The binder covered a largely helical, acid-rich surface of a HEAT repeat domain-containing protein from Streptomyces, where aspartates and glutamates lay among exposed methionine, leucine and isoleucine side chains.

The target sequence was: MWMLVAAFREEGSVVVRQPEGLISVLLDRAARIDERDDAAMDLEAYSGELVVKALVEVASSPVEDELVLDSAAESLGRILARDGGCPEGLLASLRPDAKRIVEEVLRASRQVE

The starting design was a 66-residue minibinder: SPSSSSVSRALRLLRRLYDKLENGEKVSLDEWREAKRAKRQNGGSPEVQALFDEVKALLFESYEAQ

This is the structural model for those sequences.
Amino acid sequence: MWMLVAAFREEGSVVVRQPEGLISVLLDRAARIDERDDAAMDLEAYSGELVVKALVEVASSPVEDELVLDSAAESLGRILARDGGCPEGLLASLRPDAKRIVEEVLRASRQVE
Amino acid sequence: SPSSSSVSRALRLLRRLYDKLENGEKVSLDEWREAKRAKRQNGGSPEVQALFDEVKALLFESYEAQ
Repeated sequence: MWMLVAAFREEGSVVVRQPEGLISVLLDRAARIDERDDAAMDLEAYSGELVVKALVEVASSPVEDELVLDSAAESLGRILARDGGCPEGLLASLRPDAKRIVEEVLRASRQVE
Repeated sequence: SPSSSSVSRALRLLRRLYDKLENGEKVSLDEWREAKRAKRQNGGSPEVQALFDEVKALLFESYEAQ
């Protein structure tokens, strides 16, 4: 089972440790698209190497659902803008549509700044 | 806290998307991205947060029914 054991009883009554629970849902391709999309969006509030790596895995996947990919790329771009930059080579690893979204988010964050 | 005009713009966008989805119309990826951005910019507004959640629920119900 890909879900953390603490989350199995009722999603609202047992707190899964975050962001690990969100990452688990996001990377589970058997999970419902709306749940994976929620996880991609909610990860925007977090930082750290594991979060970025999970979003990049989705945003670089050639077989990912377009709603999940869009949300993952948006969250990735907003995390990178908030963290002050983009790691070397990260954008080159993304699918073209995800790379375009991340670049748009980074550009938009500079215009607000 | 977000400005009154920012909250008003976010609510207008979200109400428009809510109405589209209730009428069986599709919401584009660009529109969904815009809705997420409006929610983020207005995180201090319970009304924006609640309406965003309603739109999201309808969006994925409509998406799966496609």

All structures and binding outcomes described here were predicted by computation, and none was measured in an experiment.

The starting design met the target through its second and third helices. On helix 2, Arg33 formed salt bridges with target Asp70 and Glu74, Arg37 with target Glu74, and Arg40 with target Glu44, while Leu29 rested on target Asp70 and Lys36 on target Met41 and Glu74. On helix 3, Lys56 paired with target Asp38, Phe60 lay against target Ile33, Asp34 and Leu67, and Tyr63 reached target Asp65 and Leu67. Each candidate was made from the best design so far and compared with it.

The first candidate changed tyrosine 63 to serine, and one would expect it to bind the target more weakly than the starting design. Tyr63 had hydrogen-bonded to target Asp65 and leaned on Leu67, whereas serine made no lasting contact. Binder Lys36 and Arg40 gained salt bridges with target Glu74, but these apparently did not make up for the shorter reach at position 63. The edit was dropped.

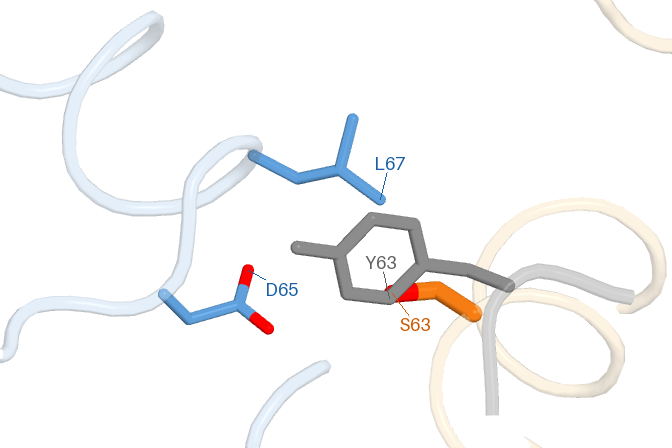
Tyrosine 63 to serine is shown with the old binder laid onto the new pose, the old side chain in gray, the new one in orange, and target Asp65 and Leu67 in blue. The close-ups each come from a single predicted structure, whose polar contacts are dashed; the text goes by what most predictions agree on, which may be fewer bonds.

Changing lysine 36 to valine and arginine 37 to phenylalanine, both on helix 2, was predicted to lower binding sharply. Lys36 had lain against target Met41 and Glu74, and Arg37 had paired with Glu74. The variant could not be placed reliably on the target. Losing positive charge opposite an acidic surface was a plausible cause, though neither edit could be blamed alone.

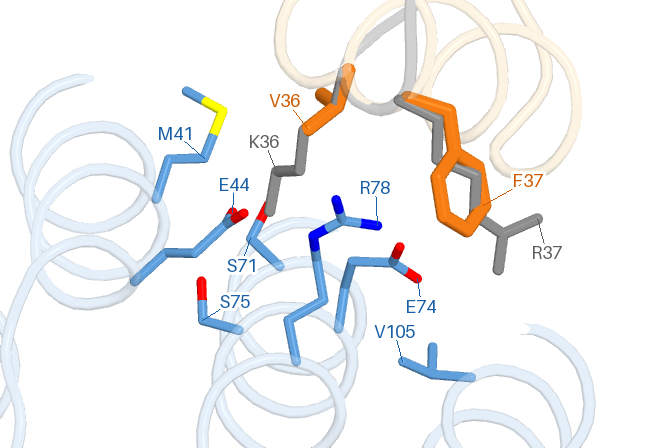
Lysine 36 to valine and arginine 37 to phenylalanine are overlaid on the earlier pose, near target Met41, Glu74 and Arg78.

The binder with arginine 33 changed to methionine and lysine 36 to tyrosine was a far weaker predicted hit than the starting design. Arg33 had bridged target Asp70 and Glu74 and touched Ile101, with Lys36 one helical turn away against target Met41. No dependable binding arrangement emerged. Both replacements offered bulk without charge, which suggested that packing alone was insufficient here.

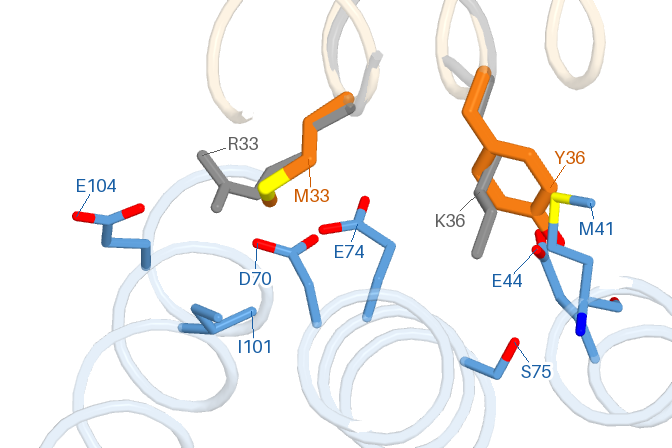
Arginine 33 to methionine and lysine 36 to tyrosine are overlaid on the earlier pose, with target Met41, Asp70, Glu74 and Ile101.

The next candidate changed lysine 39 to arginine and, if tested, should come out ahead of the starting design. Neither side chain at this helix 2 position held a steady contact with the target. The neighbouring binder Arg40 gained a salt bridge with target Glu74, so the benefit may have been indirect. Arg39 was carried forward.

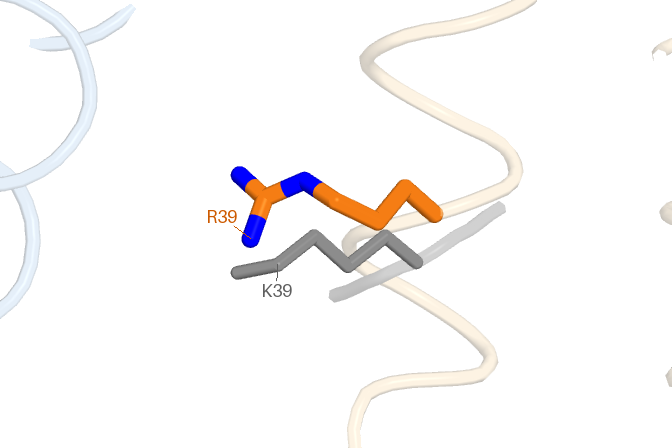
Lysine 39 to arginine is shown with no target residue close enough to be drawn.

With arginine 40 changed to methionine, the design was modelled as a far worse binder than the best design so far. Arg40 had formed salt bridges with target Glu44 and Glu74 while lying against the like-charged Arg78. The methionine variant had no trustworthy placement. This single edit suggested that pairing with the acids outweighed any repulsion from target Arg78, and Arg40 was retained.

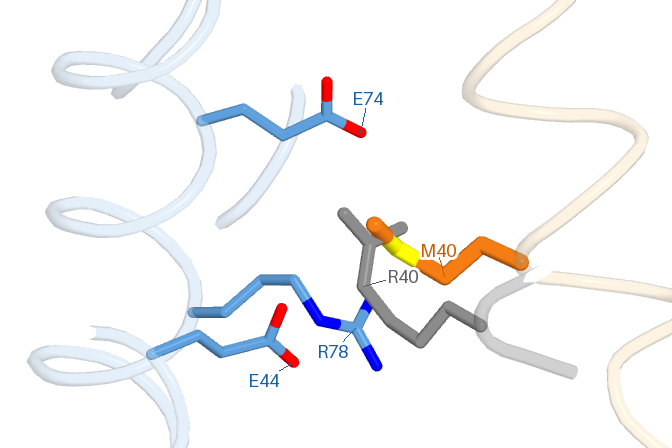
Arginine 40 to methionine is shown with target Glu44, Glu74 and Arg78.

A candidate changing lysine 56 to aspartate, on helix 3, was expected to bind much more weakly than the best design so far. Lys56 had paired with target Asp37 and Asp38 and lain along Met41. The variant sat differently on the target, with Asp56 forming a salt bridge to target Arg78. The reversed charge was probably repelled by the aspartates that lysine had attracted.

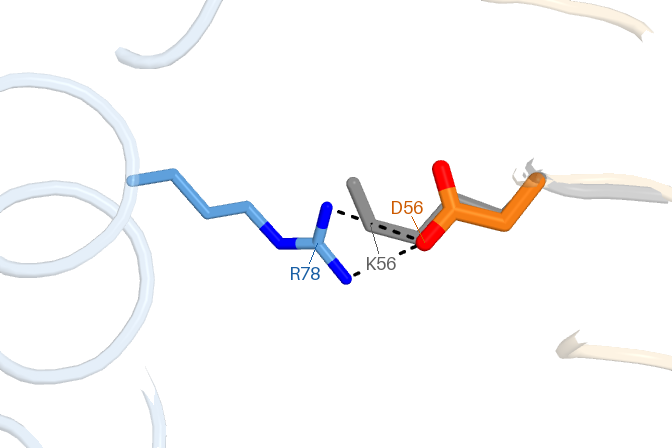
Lysine 56 to aspartate is shown with target Arg78, the old binder laid onto the new pose.

Editing phenylalanine 52 to isoleucine and phenylalanine 60 to leucine was computed to reduce binding greatly. On helix 3, Phe52 had covered target Met41, and Phe60 had spread over target Ile33, Asp34, Asp37 and Leu67. The variant's position on the target was uncertain. Both replacements remained hydrophobic, so the size or flat shape of at least one ring seemed to matter.

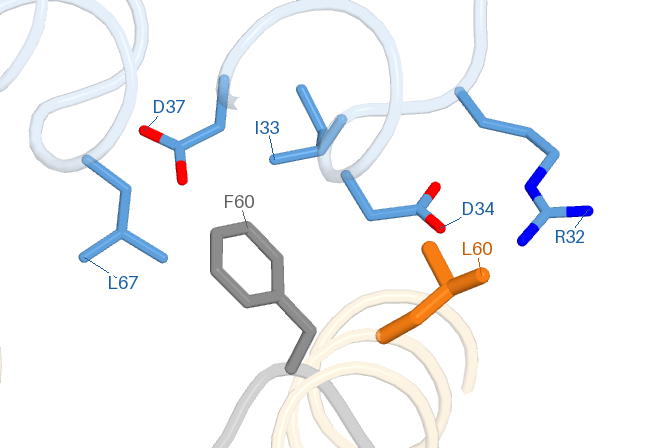
Phenylalanine 60 to leucine is shown with target Arg32, Ile33, Asp34, Asp37 and Leu67.

The binder with arginine 33 changed to lysine and phenylalanine 52 to alanine was a much weaker predicted hit than the best design so far. Arg33 had paired with target Asp70 and touched Ile101, and Phe52 had rested on target Met41. No convincing complex was obtained. Lysine kept the charge without arginine's broad guanidinium group, and alanine removed the ring; either change could have been responsible.

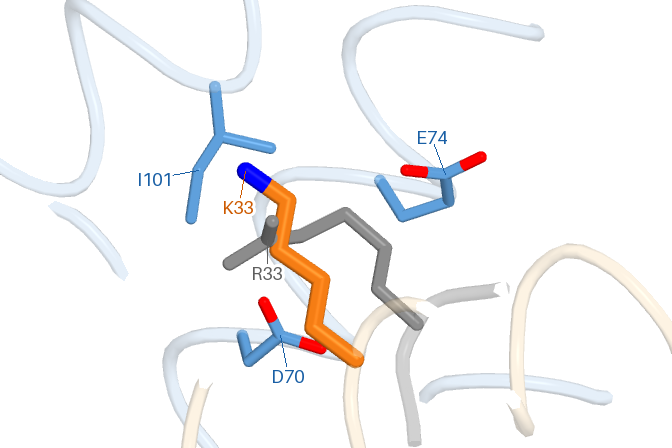
Arginine 33 to lysine is shown with target Asp70, Glu74 and Ile101.

Another candidate changed lysine 56 to leucine and phenylalanine 60 to arginine, and in a test it would be expected to fall far behind the best design so far. The binder shifted to a different pose. Leu56 only grazed target Leu67, while Arg60 hydrogen-bonded to the backbone of target Glu66 and paired with Asp97. These contacts appeared to be a poor substitute for the former hold on target Ile33, Asp34, Asp37 and Asp38.

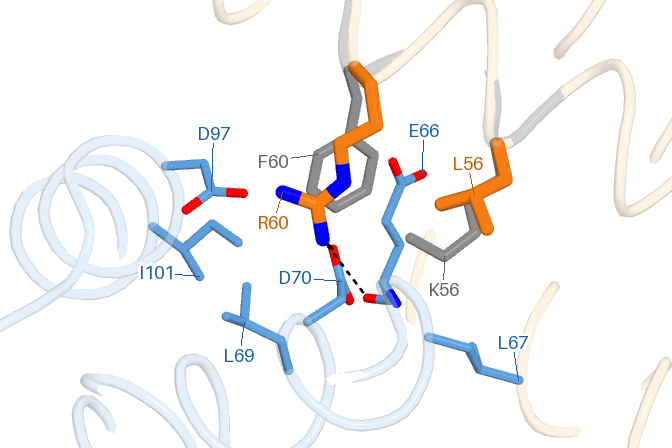
Lysine 56 to leucine and phenylalanine 60 to arginine are shown near target Glu66, Leu67 and Asp97, the old binder laid onto the new pose.

With arginine 37 changed to lysine and lysine 56 to asparagine, the design was predicted to be a much poorer binder than the best design so far. Arg37 had bridged target Glu74 and Glu104, and Lys56 had bridged target Asp37 and Asp38. The variant could not be positioned with confidence. Loss of charge at position 56 fitted the earlier results there, although the shorter side chain at 37 may also have contributed.

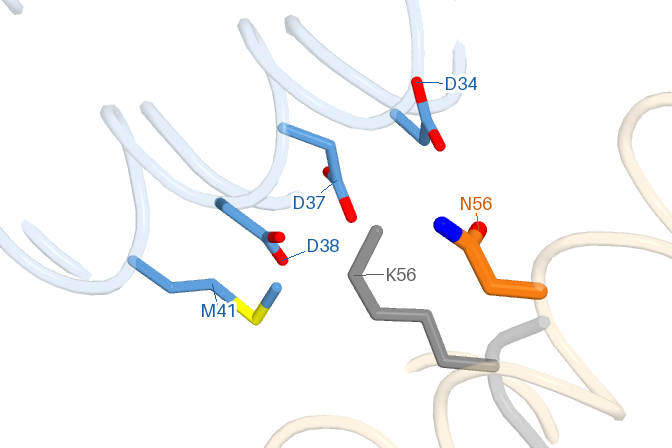
Lysine 56 to asparagine is shown with target Asp34, Asp37, Asp38 and Met41.

A candidate changing arginine 12 to alanine and lysine 36 to arginine was expected to bind more tightly than the best design so far. Position 12, on helix 1, had no stable target contact before or after. Lys36 had touched target Met41, paired with Asp70 and hydrogen-bonded to Ser71. Arg36 kept the Met41 contact and the salt bridge, lay against target Asp70 and Ser71, and hydrogen-bonded to the Asp70 backbone. Binder Leu29 also gained contact with target Leu67. The fuller fit of arginine was the likelier explanation, but the edits were not separated, and both were carried forward.

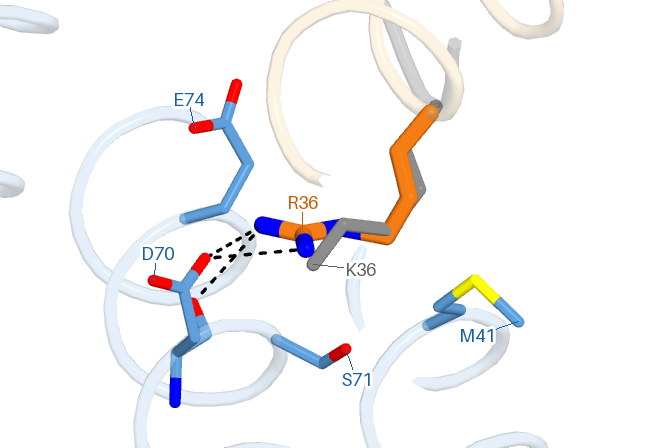
Lysine 36 to arginine is shown with target Met41, Asp70, Ser71 and Glu74.

Changing arginine 36 to methionine and tyrosine 63 to glutamine was predicted to weaken binding severely. Arg36 had engaged target Met41, Asp70 and Ser71, and Tyr63 had engaged target Asp65 and Leu67. The variant yielded no reliable complex. Methionine could not form a salt bridge and glutamine offered less packing surface, so the grip of both helices may have loosened.

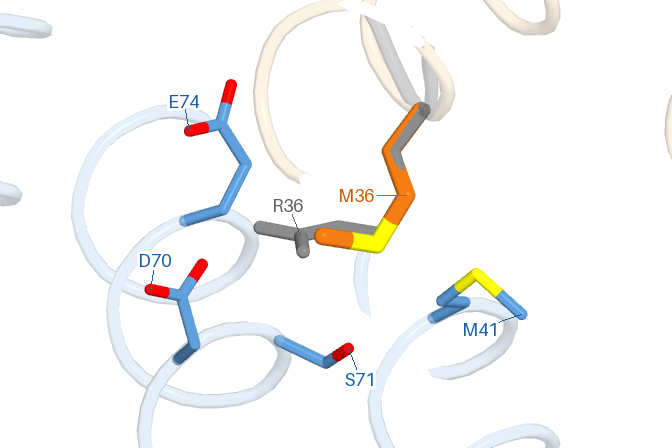
Arginine 36 to methionine is overlaid on the earlier pose, with target Met41, Asp70, Ser71 and Glu74.

The binder with leucine 29 changed to glutamate and arginine 33 to isoleucine was a far weaker computed hit than the best design so far. Leu29 had sat against target Glu66, Leu67 and Asp70, and Arg33 had paired with that same aspartate. How the variant would sit was left unresolved. Adding an acid and removing a base probably made this end of helix 2 a poor match for the carboxylates opposite.

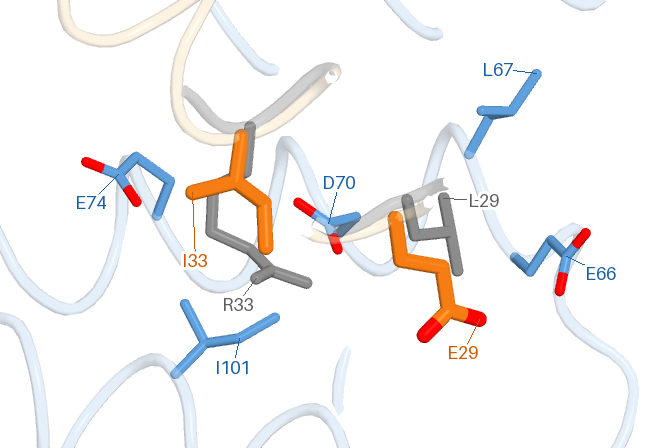
Leucine 29 to glutamate and arginine 33 to isoleucine are overlaid on the earlier pose, near target Glu66, Leu67, Asp70 and Ile101.

The next candidate changed arginine 36 to lysine and phenylalanine 60 to tryptophan and, if tested, should come out far behind the best design so far. Lys36 remained well connected, with salt bridges to target Asp37 and Asp70 and hydrogen bonds to Ser71 and the Leu67 backbone. Trp60 still touched target Ile33 and Asp34 but no longer Asp37 or Leu67. Binder Lys56 lost its salt bridge with target Asp37 and its contact with Met41, and binder Arg33 traded packing against target Ile101 for Asp70. The larger ring may have fitted poorly, though its effect could not be separated from the return to lysine.

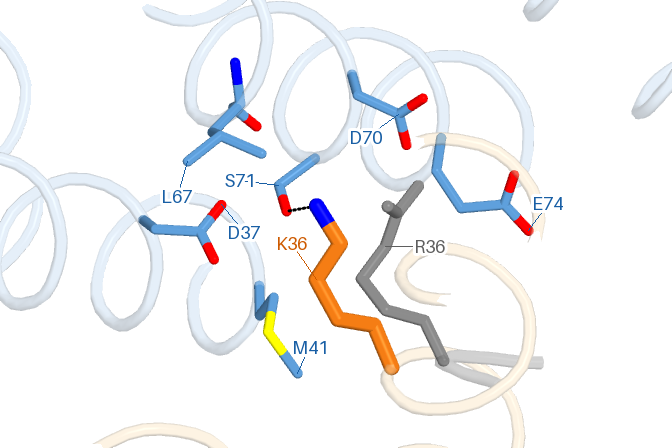
Arginine 36 to lysine is shown with target Asp37, Met41, Leu67, Asp70 and Ser71.

With phenylalanine 60 changed to tyrosine and tyrosine 63 to arginine, the design was modelled as a better binder than the best design so far. Tyr60 kept the ring's contacts with target Ile33, Asp34, Asp37 and Leu67 and added a hydrogen bond to Asp37. Arg63 replaced the hydrogen bond to target Asp65 with a salt bridge and still lay against Leu67. Binder Leu59 gained contact with target Leu67, while binder Leu29 lost its contacts with Glu66 and Leu67. Binder Arg36 exchanged its backbone hydrogen bond for one to target Ser71 and gained a salt bridge with Glu74. Both edits plausibly improved pairing with an acid while preserving packing, and they were carried forward together.

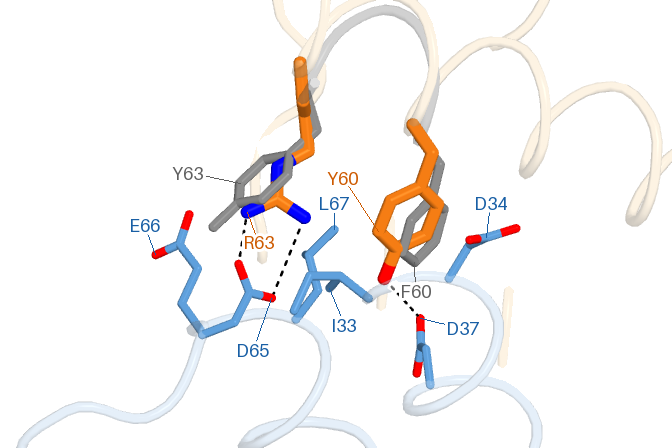
Phenylalanine 60 to tyrosine and tyrosine 63 to arginine are shown with target Ile33, Asp34, Asp37, Asp65 and Leu67.

A candidate changing arginine 37 to glutamate and leucine 59 to methionine was expected to bind far more weakly than the best design so far. Arg37 had paired with target Glu74 and Glu104 despite the nearby Arg78, whereas Glu37 paired with Arg78 instead. On helix 3, Met59 touched target Leu67 as leucine had. The charge reversal was the likelier cause, though it was not tested alone, and salt bridges gained from binder Arg40 to target Glu74 and binder Lys56 to target Asp37 did not appear to compensate. Neither edit was kept.

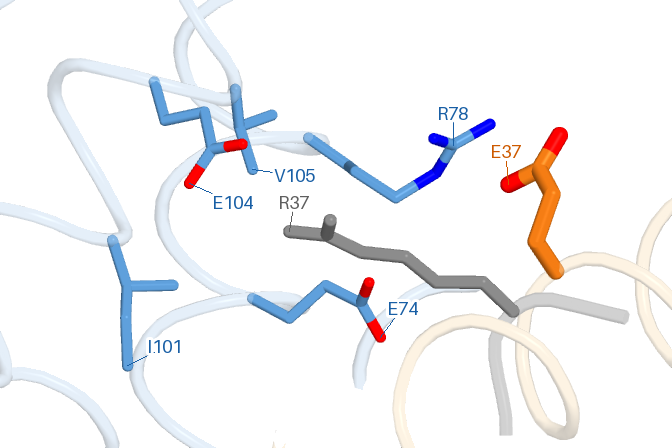
Arginine 37 to glutamate is shown with target Glu74, Arg78, Ile101, Glu104 and Val105.

The best design overall combined arginine 12 to alanine, lysine 36 to arginine, lysine 39 to arginine, phenylalanine 60 to tyrosine and tyrosine 63 to arginine. It was predicted to bind far better than the starting design, and its interface was modelled with confidence.

Its sequence was: SPSSSSVSRALALLRRLYDKLENGEKVSLDEWREARRARRQNGGSPEVQALFDEVKALLYESREAQ

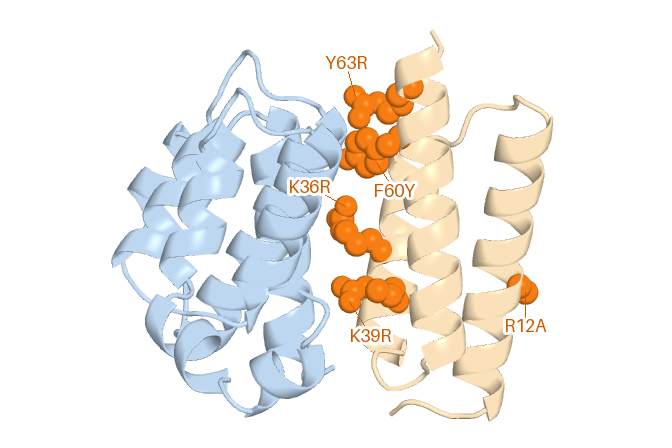
The whole final complex is shown with the target in pale blue, the binder in pale orange, and the side chains that differ from the start as orange spheres.

Taken together, the predictions favored a positively charged binder face supported by aromatic packing. On helix 2, they favored arginine at position 33 for target Asp70, at 36 for Asp70, Ser71 and Glu74, at 37 for Glu74 and Glu104, and at 40 for Glu44, with leucine retained at 29. Arginine was also preferred at 39, although it made no steady contact. On helix 3, they favored phenylalanine at 52 over target Met41, lysine at 56 beside Asp37 and Asp38, tyrosine at 60 between Ile33 and Leu67 with a hydrogen bond to Asp37, and arginine at 63 reaching Asp65, with binder Leu59 helping to cover target Leu67.

The clearest changes to avoid, each seen as a single edit, were replacing Arg40 with uncharged methionine, reversing the charge at 56 and shortening position 63 to serine. Paired edits argued less directly against acids at 29 or 37, uncharged residues at 33, 36, 37 or 56, lysine in place of arginine at 33, 36 or 37, loss of the rings at 52 or 60, and tryptophan at 60. At the interface, the predictions favored edits that kept each position's positive charge and packing while extending its pairing with the target's acids.